Substitutions in a nanobody designed against a bacterial OB-fold protein

The target was an OB-fold domain-containing protein from Bacteriovoracales, possibly a single domain of it: MNKLFLTTLIFILTSCGSSKTFLGQKQGSVYSSTILKRNPSDGAEVALKARIHKKLKNNYYLVQDQEGMILVRIPEKLFGLDTDYNYQTLFLLKGETDNESKHFYVEIEELEVIKP

The starting nanobody, numbered sequentially like the target, was: QVQLVESGGGLVQAGDSLRLSCAASGRTSSIYAVAWFRQAPGKEREFVAAISWSGGSTYYADSVRGRFTISKDNAKNTVNLRMNSLKSEDTAIYYCAAMEDDVGIGSNLEIIADYWGQGTQVTVSS

Computed backbone of the complex, before any changes:
């Protein structure tokens, strides 16, 4: 059954980080920069589709989607040896919101180039 | 290519008012927003207030809301910070900063600031 994972995930969720799944969040959708900034949570697992607009210090980046810009941090190691990108490259960025410091951002844990 | 010059700092007594000015020059058309920050001795620099360059929207830290007013003089390319009801805890070096990017409230304006002034000292005695 293609939806059997929901029942099986219930068994697994009692033993593993269910808070990191994107099932049950906005189904089939990626959060926009506006939605994330309007609801600045801490520790939420999120995804966004965005282009890198500007690199800042300490691996912070401004990324831009169709609604605006949002601050993210992308550890250098996530850009693999073969990751060749420019300001037109669209990424799927997955990470965890951070609102514990004096500023809100997304700590990126995974990135993937979205092919046209 | 934007220069920022603060002025108006000084020594005042608690309860007094003071006006700081931030004069912008150079490629001021690239400015999206200007913000004031302050740094007290032994503390991290903190946000005080911001104003959008074109829209005039204002934003304040909770510690200064209702006491401080940020405004822009379009003719002079100057952003002013009127500080009323000053307290000893307002003692700090005040910096203005300019941002070229629209990231909105809730982002780290300090991290995204493109230009900084030299700072002006405000000292509030009891």
């Amino acid at each position: 059954m293609n939806k059997l994972f929901l029942t099986t995930l219930i068994f697994i969720l009692t033993s593993c980080g269910s808070s990191k799944t994107f099932l049950g969040q906005k189904q089939g959708s990626v959060y926009s920069s506006t939605i994330l900034k309007r609801n600045p949570s801490d520790g939420a697992e999120v995804a966004l589709k965005a282009r890198i607009h500007k690199k800042l210090k300490n691996n912070y980046y401004l990324v831009q989607d169709q609604e605006g810009m949002i601050l993210v941090r992308i550890p250098e190691k996530l850009f693999g040896l073969d990751t060749d990108y420019n300001y037109q490259t669209l990424f799927l960025l997955k990470g965890e919101t951070d609102n514990e410091s004096k500023h809100f951002y997304v700590e990126i844990e995974e990135l993937e180039v979205i092919k046209p | 290519q934007v220069q920022l010059v603060e002025s108006g700092g000084g020594l005042v007594q608690a309860g007094d008012s003071l006006r700081l000015s931030c004069a912008a020059s150079g490629r001021t058309s690239s400015i999206y927003a200007v913000a004031w920050f302050r740094q007290a001795p032994g503390k991290e620099r903190e946000f005080v207030a911001a104003i959008s360059w074109s829209g005039g929207s204002t934003y304040y830290a909770d510690s200064v809301r209702g006491r401080f007013t940020i405004s822009k003089d379009n003719a002079k390319n100057t952003v002013n910070l009127r500080m009323n009801s000053l307290k000893s805890e307002d003692t700090a070096i005040y910096y203005c900063a300019a941002m070229e990017d629209d990231v909105g409230i809730g982002s780290n304006l300090e991290i995204i600031a493109d230009y900084w002034g030299q700072g002006t000292q405000v000292t509030v005695s009891s």

All structures and effects on binding reported here came from computation, not experiment.

Introduced into the starting binder, G106Y was predicted to boost binding. G106, in CDR3, had formed a backbone-to-backbone hydrogen bond with target F104, whereas the tyrosine made no lasting contact. Its neighbors gained contacts instead: binder I105 lay against target K37 and F104, and the backbone of binder S107 hydrogen-bonded to target H103. Replacing the flexible glycine may have favored a better loop conformation. This design became the current lead.

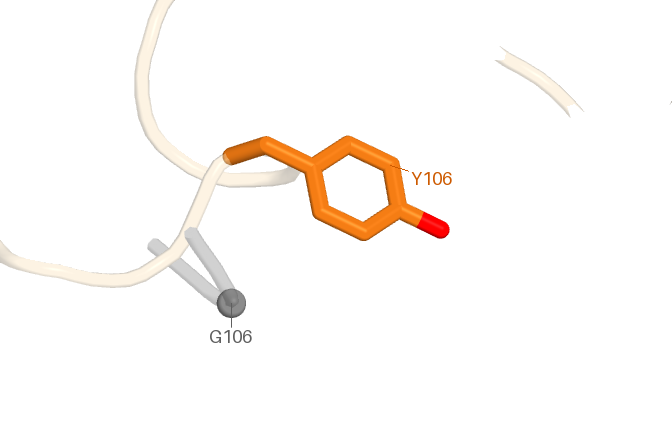
G106Y, with the old binder laid onto the new pose and no target residue near enough to draw; close-ups show the old side chain in gray, the new in orange and target residues in blue. These views use one predicted model apiece and draw its polar contacts as dashes; the discussion ignores those that don't recur across predictions.

With V103E, the binder was expected to bind much more tightly. The CDR3 valine had touched target L62 and hydrogen-bonded through its backbone to target K37. Glutamate kept both contacts, reached target I70 and added a hydrogen bond to the backbone of target L71, probably benefiting from its greater length and polar tip. Binder framework residue E44 also regained a salt bridge with target K102. The substitution was carried forward.

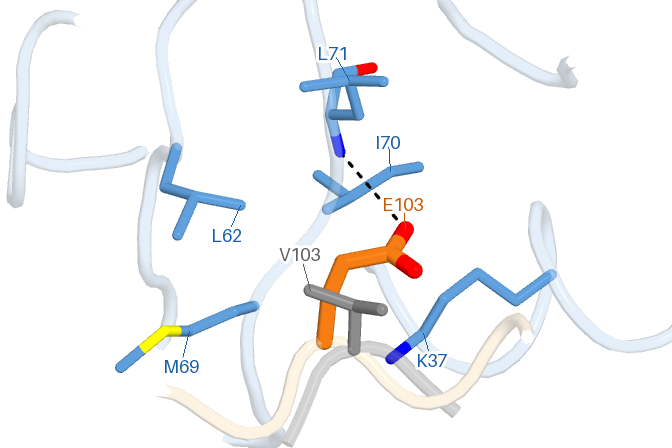
V103E with target K37, L62, M69, I70 and L71.

N108K was evaluated next, and the prediction was strongly unfavorable. In the current lead, N108 of CDR3 rested against target L71 and hydrogen-bonded to the backbone of target F104. The lysine design yielded no reliable model of the complex, so its contacts could not be read. A long, charged side chain may have been a poor substitute for the compact amide.

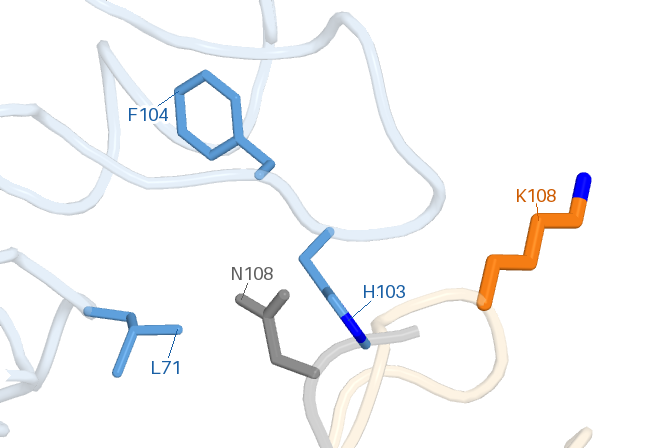
N108K laid onto the earlier design's pose, with target L71, H103 and F104.

At the same binder position, N108R greatly decreased the predicted affinity, and the binder could not be placed with confidence. Arginine is a capable hydrogen-bond donor, but it was presumably too long to reproduce the fit of asparagine against target L71 and F104.

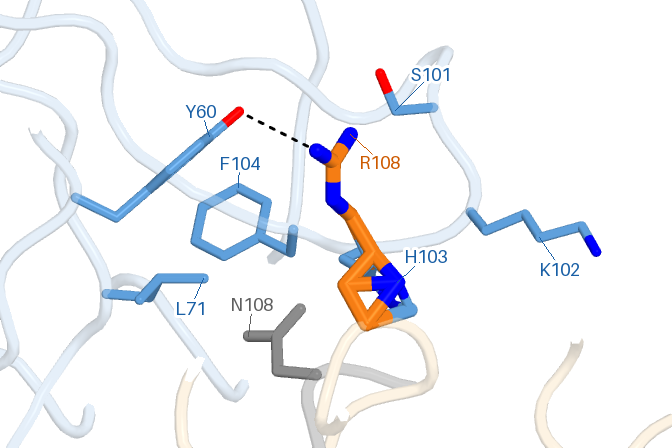
N108R with target Y60, L71, S101, K102, H103 and F104.

For S107Q, modelled binding deteriorated relative to the current lead. The CDR3 serine had hydrogen-bonded to the backbone of target K102. Glutamine lost that bond, although it kept the main-chain bond to target H103, hydrogen-bonded to target N99 and touched target H103 and F104. The new contacts apparently did not compensate for the short link to the target backbone.

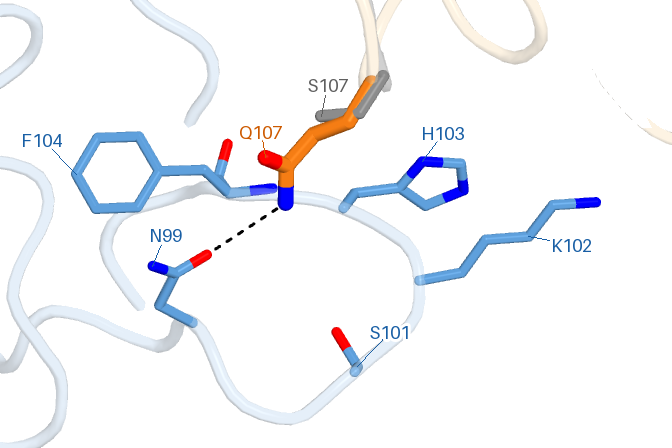
S107Q with target N99, S101, K102, H103 and F104.

The I111Y design had far lower predicted affinity than the current lead. I111, in CDR3, had nestled against target Y60, L71 and H103, a largely hydrophobic and aromatic patch. No dependable binding arrangement emerged with tyrosine, whose long, flat ring may not have fitted where the branched aliphatic side chain did.

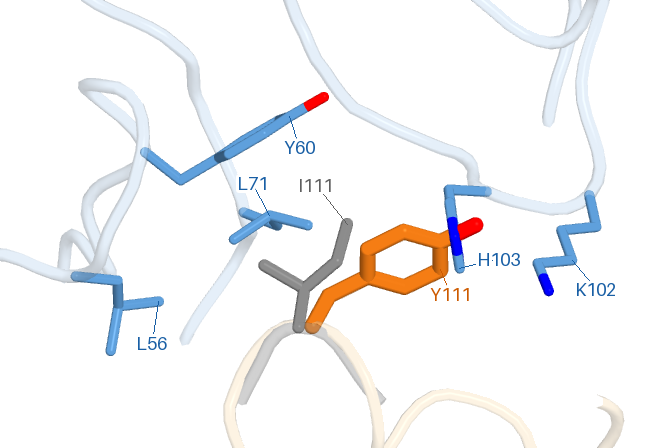
I111Y laid onto the earlier design's pose, with target L56, Y60, L71, K102 and H103.

Swapped into the current lead, I112L was predicted to impair binding. Both isoleucine and leucine at this CDR3 position touched target L62, so the contacts did not explain the loss. The two isomers branch differently, which could have affected the fit or the shape of the loop.

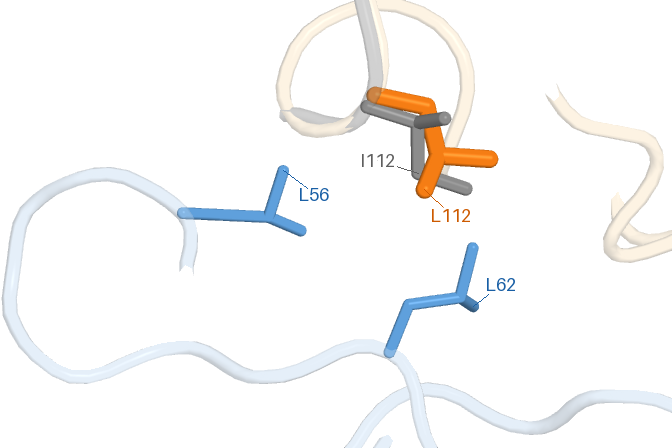
I112L with target L56 and L62.

With I105E, the binder was expected to bind less tightly. The isoleucine had lain against both K37 and F104 of the target. Glutamate kept only the K37 contact and formed no salt bridge with that lysine. Losing hydrophobic contact with the phenylalanine ring was the likely cost.

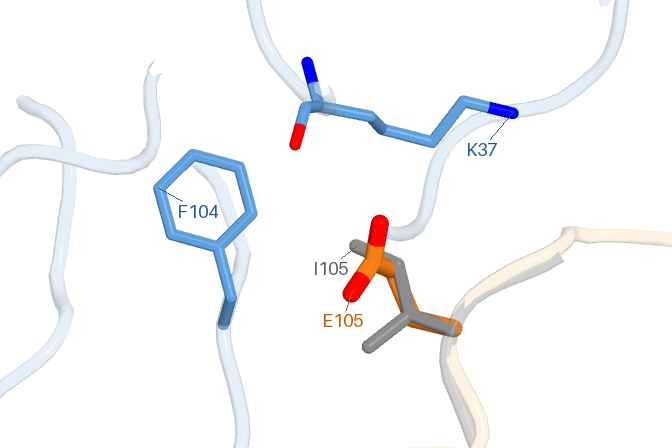
I105E with target K37 and F104.

The predicted effect of S107N was neutral. Like serine, asparagine hydrogen-bonded to the backbone of target K102 and, through its own main chain, to target H103. Binder E110 also gained a hydrogen bond to target H103. Together with S107Q, this suggested that the position suited a short polar side chain able to keep the K102 bond. Serine was retained.

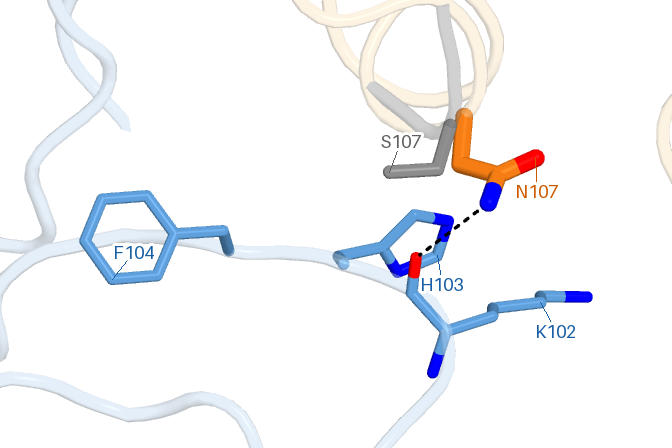
S107N with target K102, H103 and F104.

Within the binder, I111Q sharply decreased the computed affinity, and the resulting complex was too uncertain to interpret. Glutamine is closer to isoleucine in size than tyrosine is, but its polar amide probably made a poor partner for target Y60 and L71.

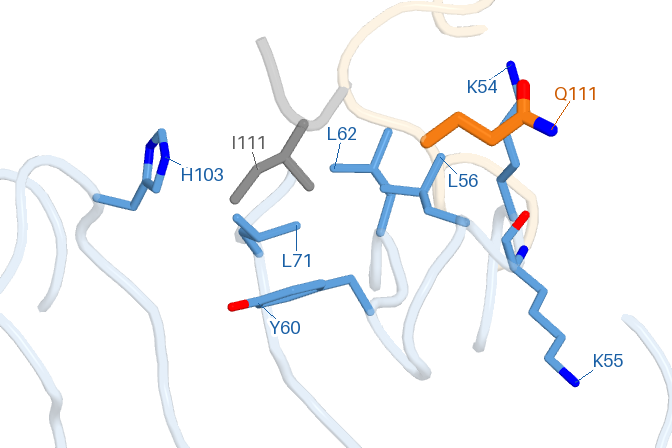
I111Q laid onto the earlier design's pose, with target K54, K55, L56, Y60, L62, L71 and H103.

For I111R, predicted binding likewise fell steeply, again without a trustworthy model. Arginine would have brought extra length and a positive charge to the largely nonpolar target surface that isoleucine had covered.

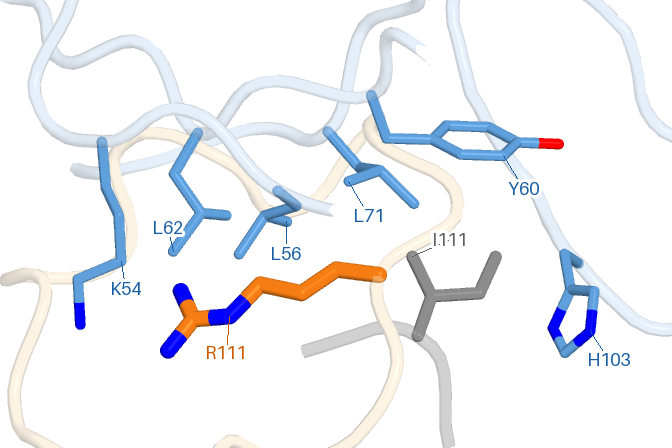
I111R laid onto the earlier design's pose, with target K54, L56, Y60, L62, L71 and H103.

The D101P design fell far below the current lead in predicted affinity. The CDR3 aspartate had formed a salt bridge with target K54 and a hydrogen bond with target H53, while touching target L62 and M69. No reliable placement was found with proline, which lacks the carboxylate and also constrains the backbone. Either difference could have been responsible.

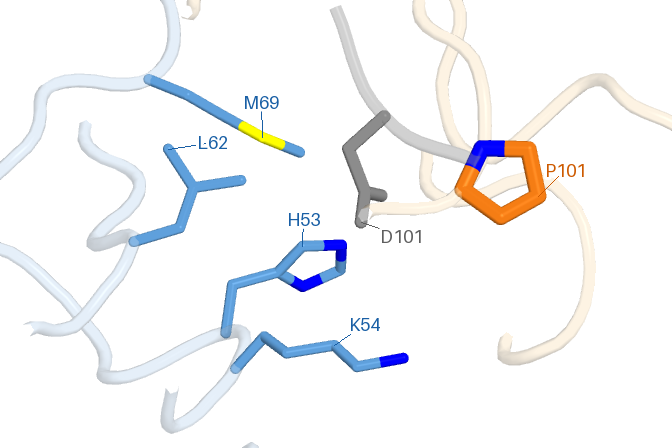
D101P with target H53, K54, L62 and M69.

Placed in the current lead, N108D was predicted to impair binding severely, and the position of the binder became uncertain. Aspartate nearly matches asparagine in shape, so size alone could not account for the sensitivity of this site. The charged carboxylate lacks the amide's donor group, which may have been needed for the bond to the backbone of target F104.

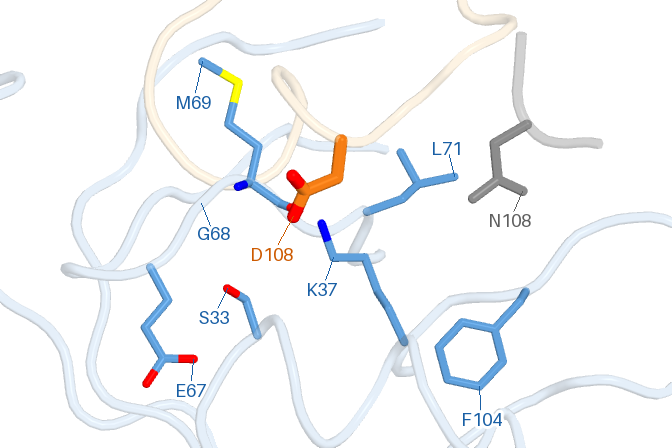
N108D laid onto the earlier design's pose, with target S33, K37, E67, G68, M69, L71 and F104.

With N108F, the binder was expected to bind much less tightly, and no credible complex was obtained. Phenylalanine might have complemented target L71, but it is bulky and cannot form the side-chain hydrogen bond. The substitutions at binder position 108 together pointed to a need for a small, neutral hydrogen-bond donor.

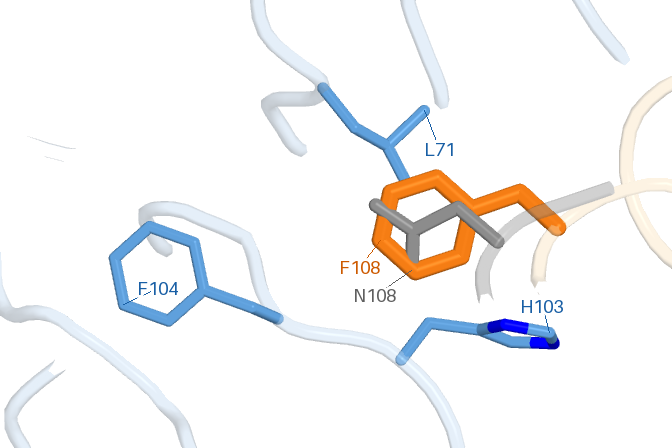
N108F with target L71, H103 and F104.

E110D was evaluated, and its computed effect on binding was neutral. The shorter acid preserved the salt bridge between this CDR3 position and target K102, and it added a hydrogen bond and close contact with target H103. Those additions brought no evident benefit, suggesting that charge mattered more than length here. Glutamate was kept.

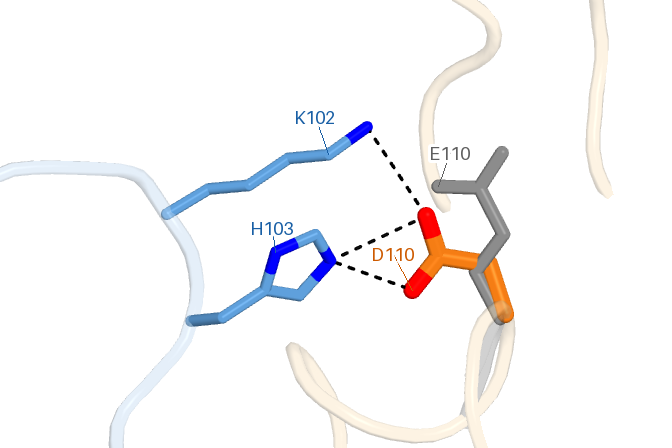
E110D with target K102 and H103.

I111W greatly reduced the predicted affinity and left the binding mode unresolved. Tryptophan is hydrophobic, but it was probably too large for the space among target Y60, L71 and H103. With aromatic, polar and charged replacements all faring poorly, the site appeared to favor both the size and the aliphatic character of isoleucine.

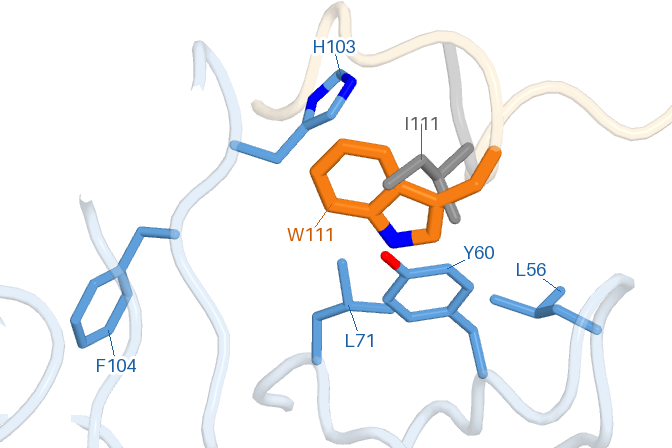
I111W laid onto the earlier design's pose, with target L56, Y60, L71, H103 and F104.

For M99S, modelled binding improved over the current lead. Neither methionine nor serine at this position near the base of CDR3 made a persistent target contact. Elsewhere, binder E110 gained a hydrogen bond and close contact with target H103, and binder I112 reached target L71, while the backbone of binder S107 lost its bond to target H103. The smaller residue may have let the loop settle differently. This design became the current lead.

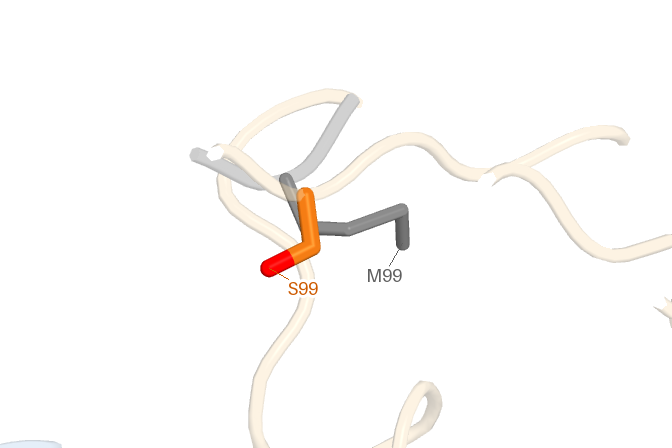
M99S, with no target residue near enough to draw.

The E103Y design had much lower predicted affinity than the current lead. Tyrosine retained the contacts of glutamate with target L62, M69 and I70 and the hydrogen bond to the backbone of target L71. It touched target K37 but lost the main-chain hydrogen bond to it, while binder N108 gained contact with target H103. These modest changes did not fully explain so large a drop, although the bulky ring or the loss of negative charge near target K37 may have contributed. Glutamate was retained.

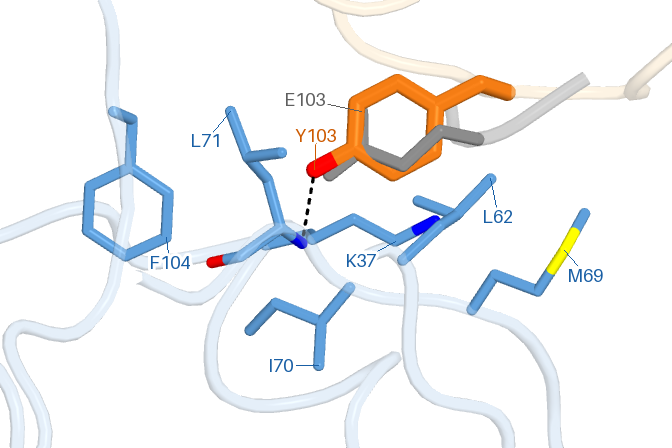
E103Y with target K37, L62, M69, I70, L71 and F104.

The best design overall combined G106Y, V103E and M99S. It had a confidently modelled interface and was predicted to bind far better than the starting nanobody. Its sequence was: QVQLVESGGGLVQAGDSLRLSCAASGRTSSIYAVAWFRQAPGKEREFVAAISWSGGSTYYADSVRGRFTISKDNAKNTVNLRMNSLKSEDTAIYYCAASEDDEGIYSNLEIIADYWGQGTQVTVSS

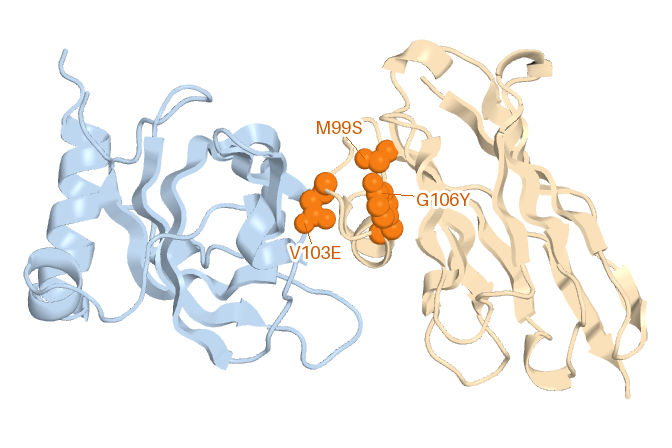
The whole final complex, with the target in pale blue, the binder in pale orange and side chains that differ from the start as orange spheres.

Overall, the predictions favored an interface carried by CDR3, with aliphatic side chains on the target's hydrophobic surface: binder I111 against Y60, L71 and H103, binder I112 against L62 and L71, and binder I105 against K37 and F104. Acidic residues met the target's lysines, with binder D101 and D114 pairing with K54, and binder E44 and either acid at position 110 pairing with K102. Hydrogen bonds to the target backbone were best supplied by glutamate at binder position 103, asparagine at 108 and serine or asparagine at 107. Binder Y106 and S99 appeared to help indirectly, possibly by shaping the loop.

The predictions argued most strongly against every tested replacement of binder N108 and I111, against proline at 101 and against tyrosine at 103. They also disfavored glutamate at binder position 105, glutamine at 107 and even the conservative leucine at 112.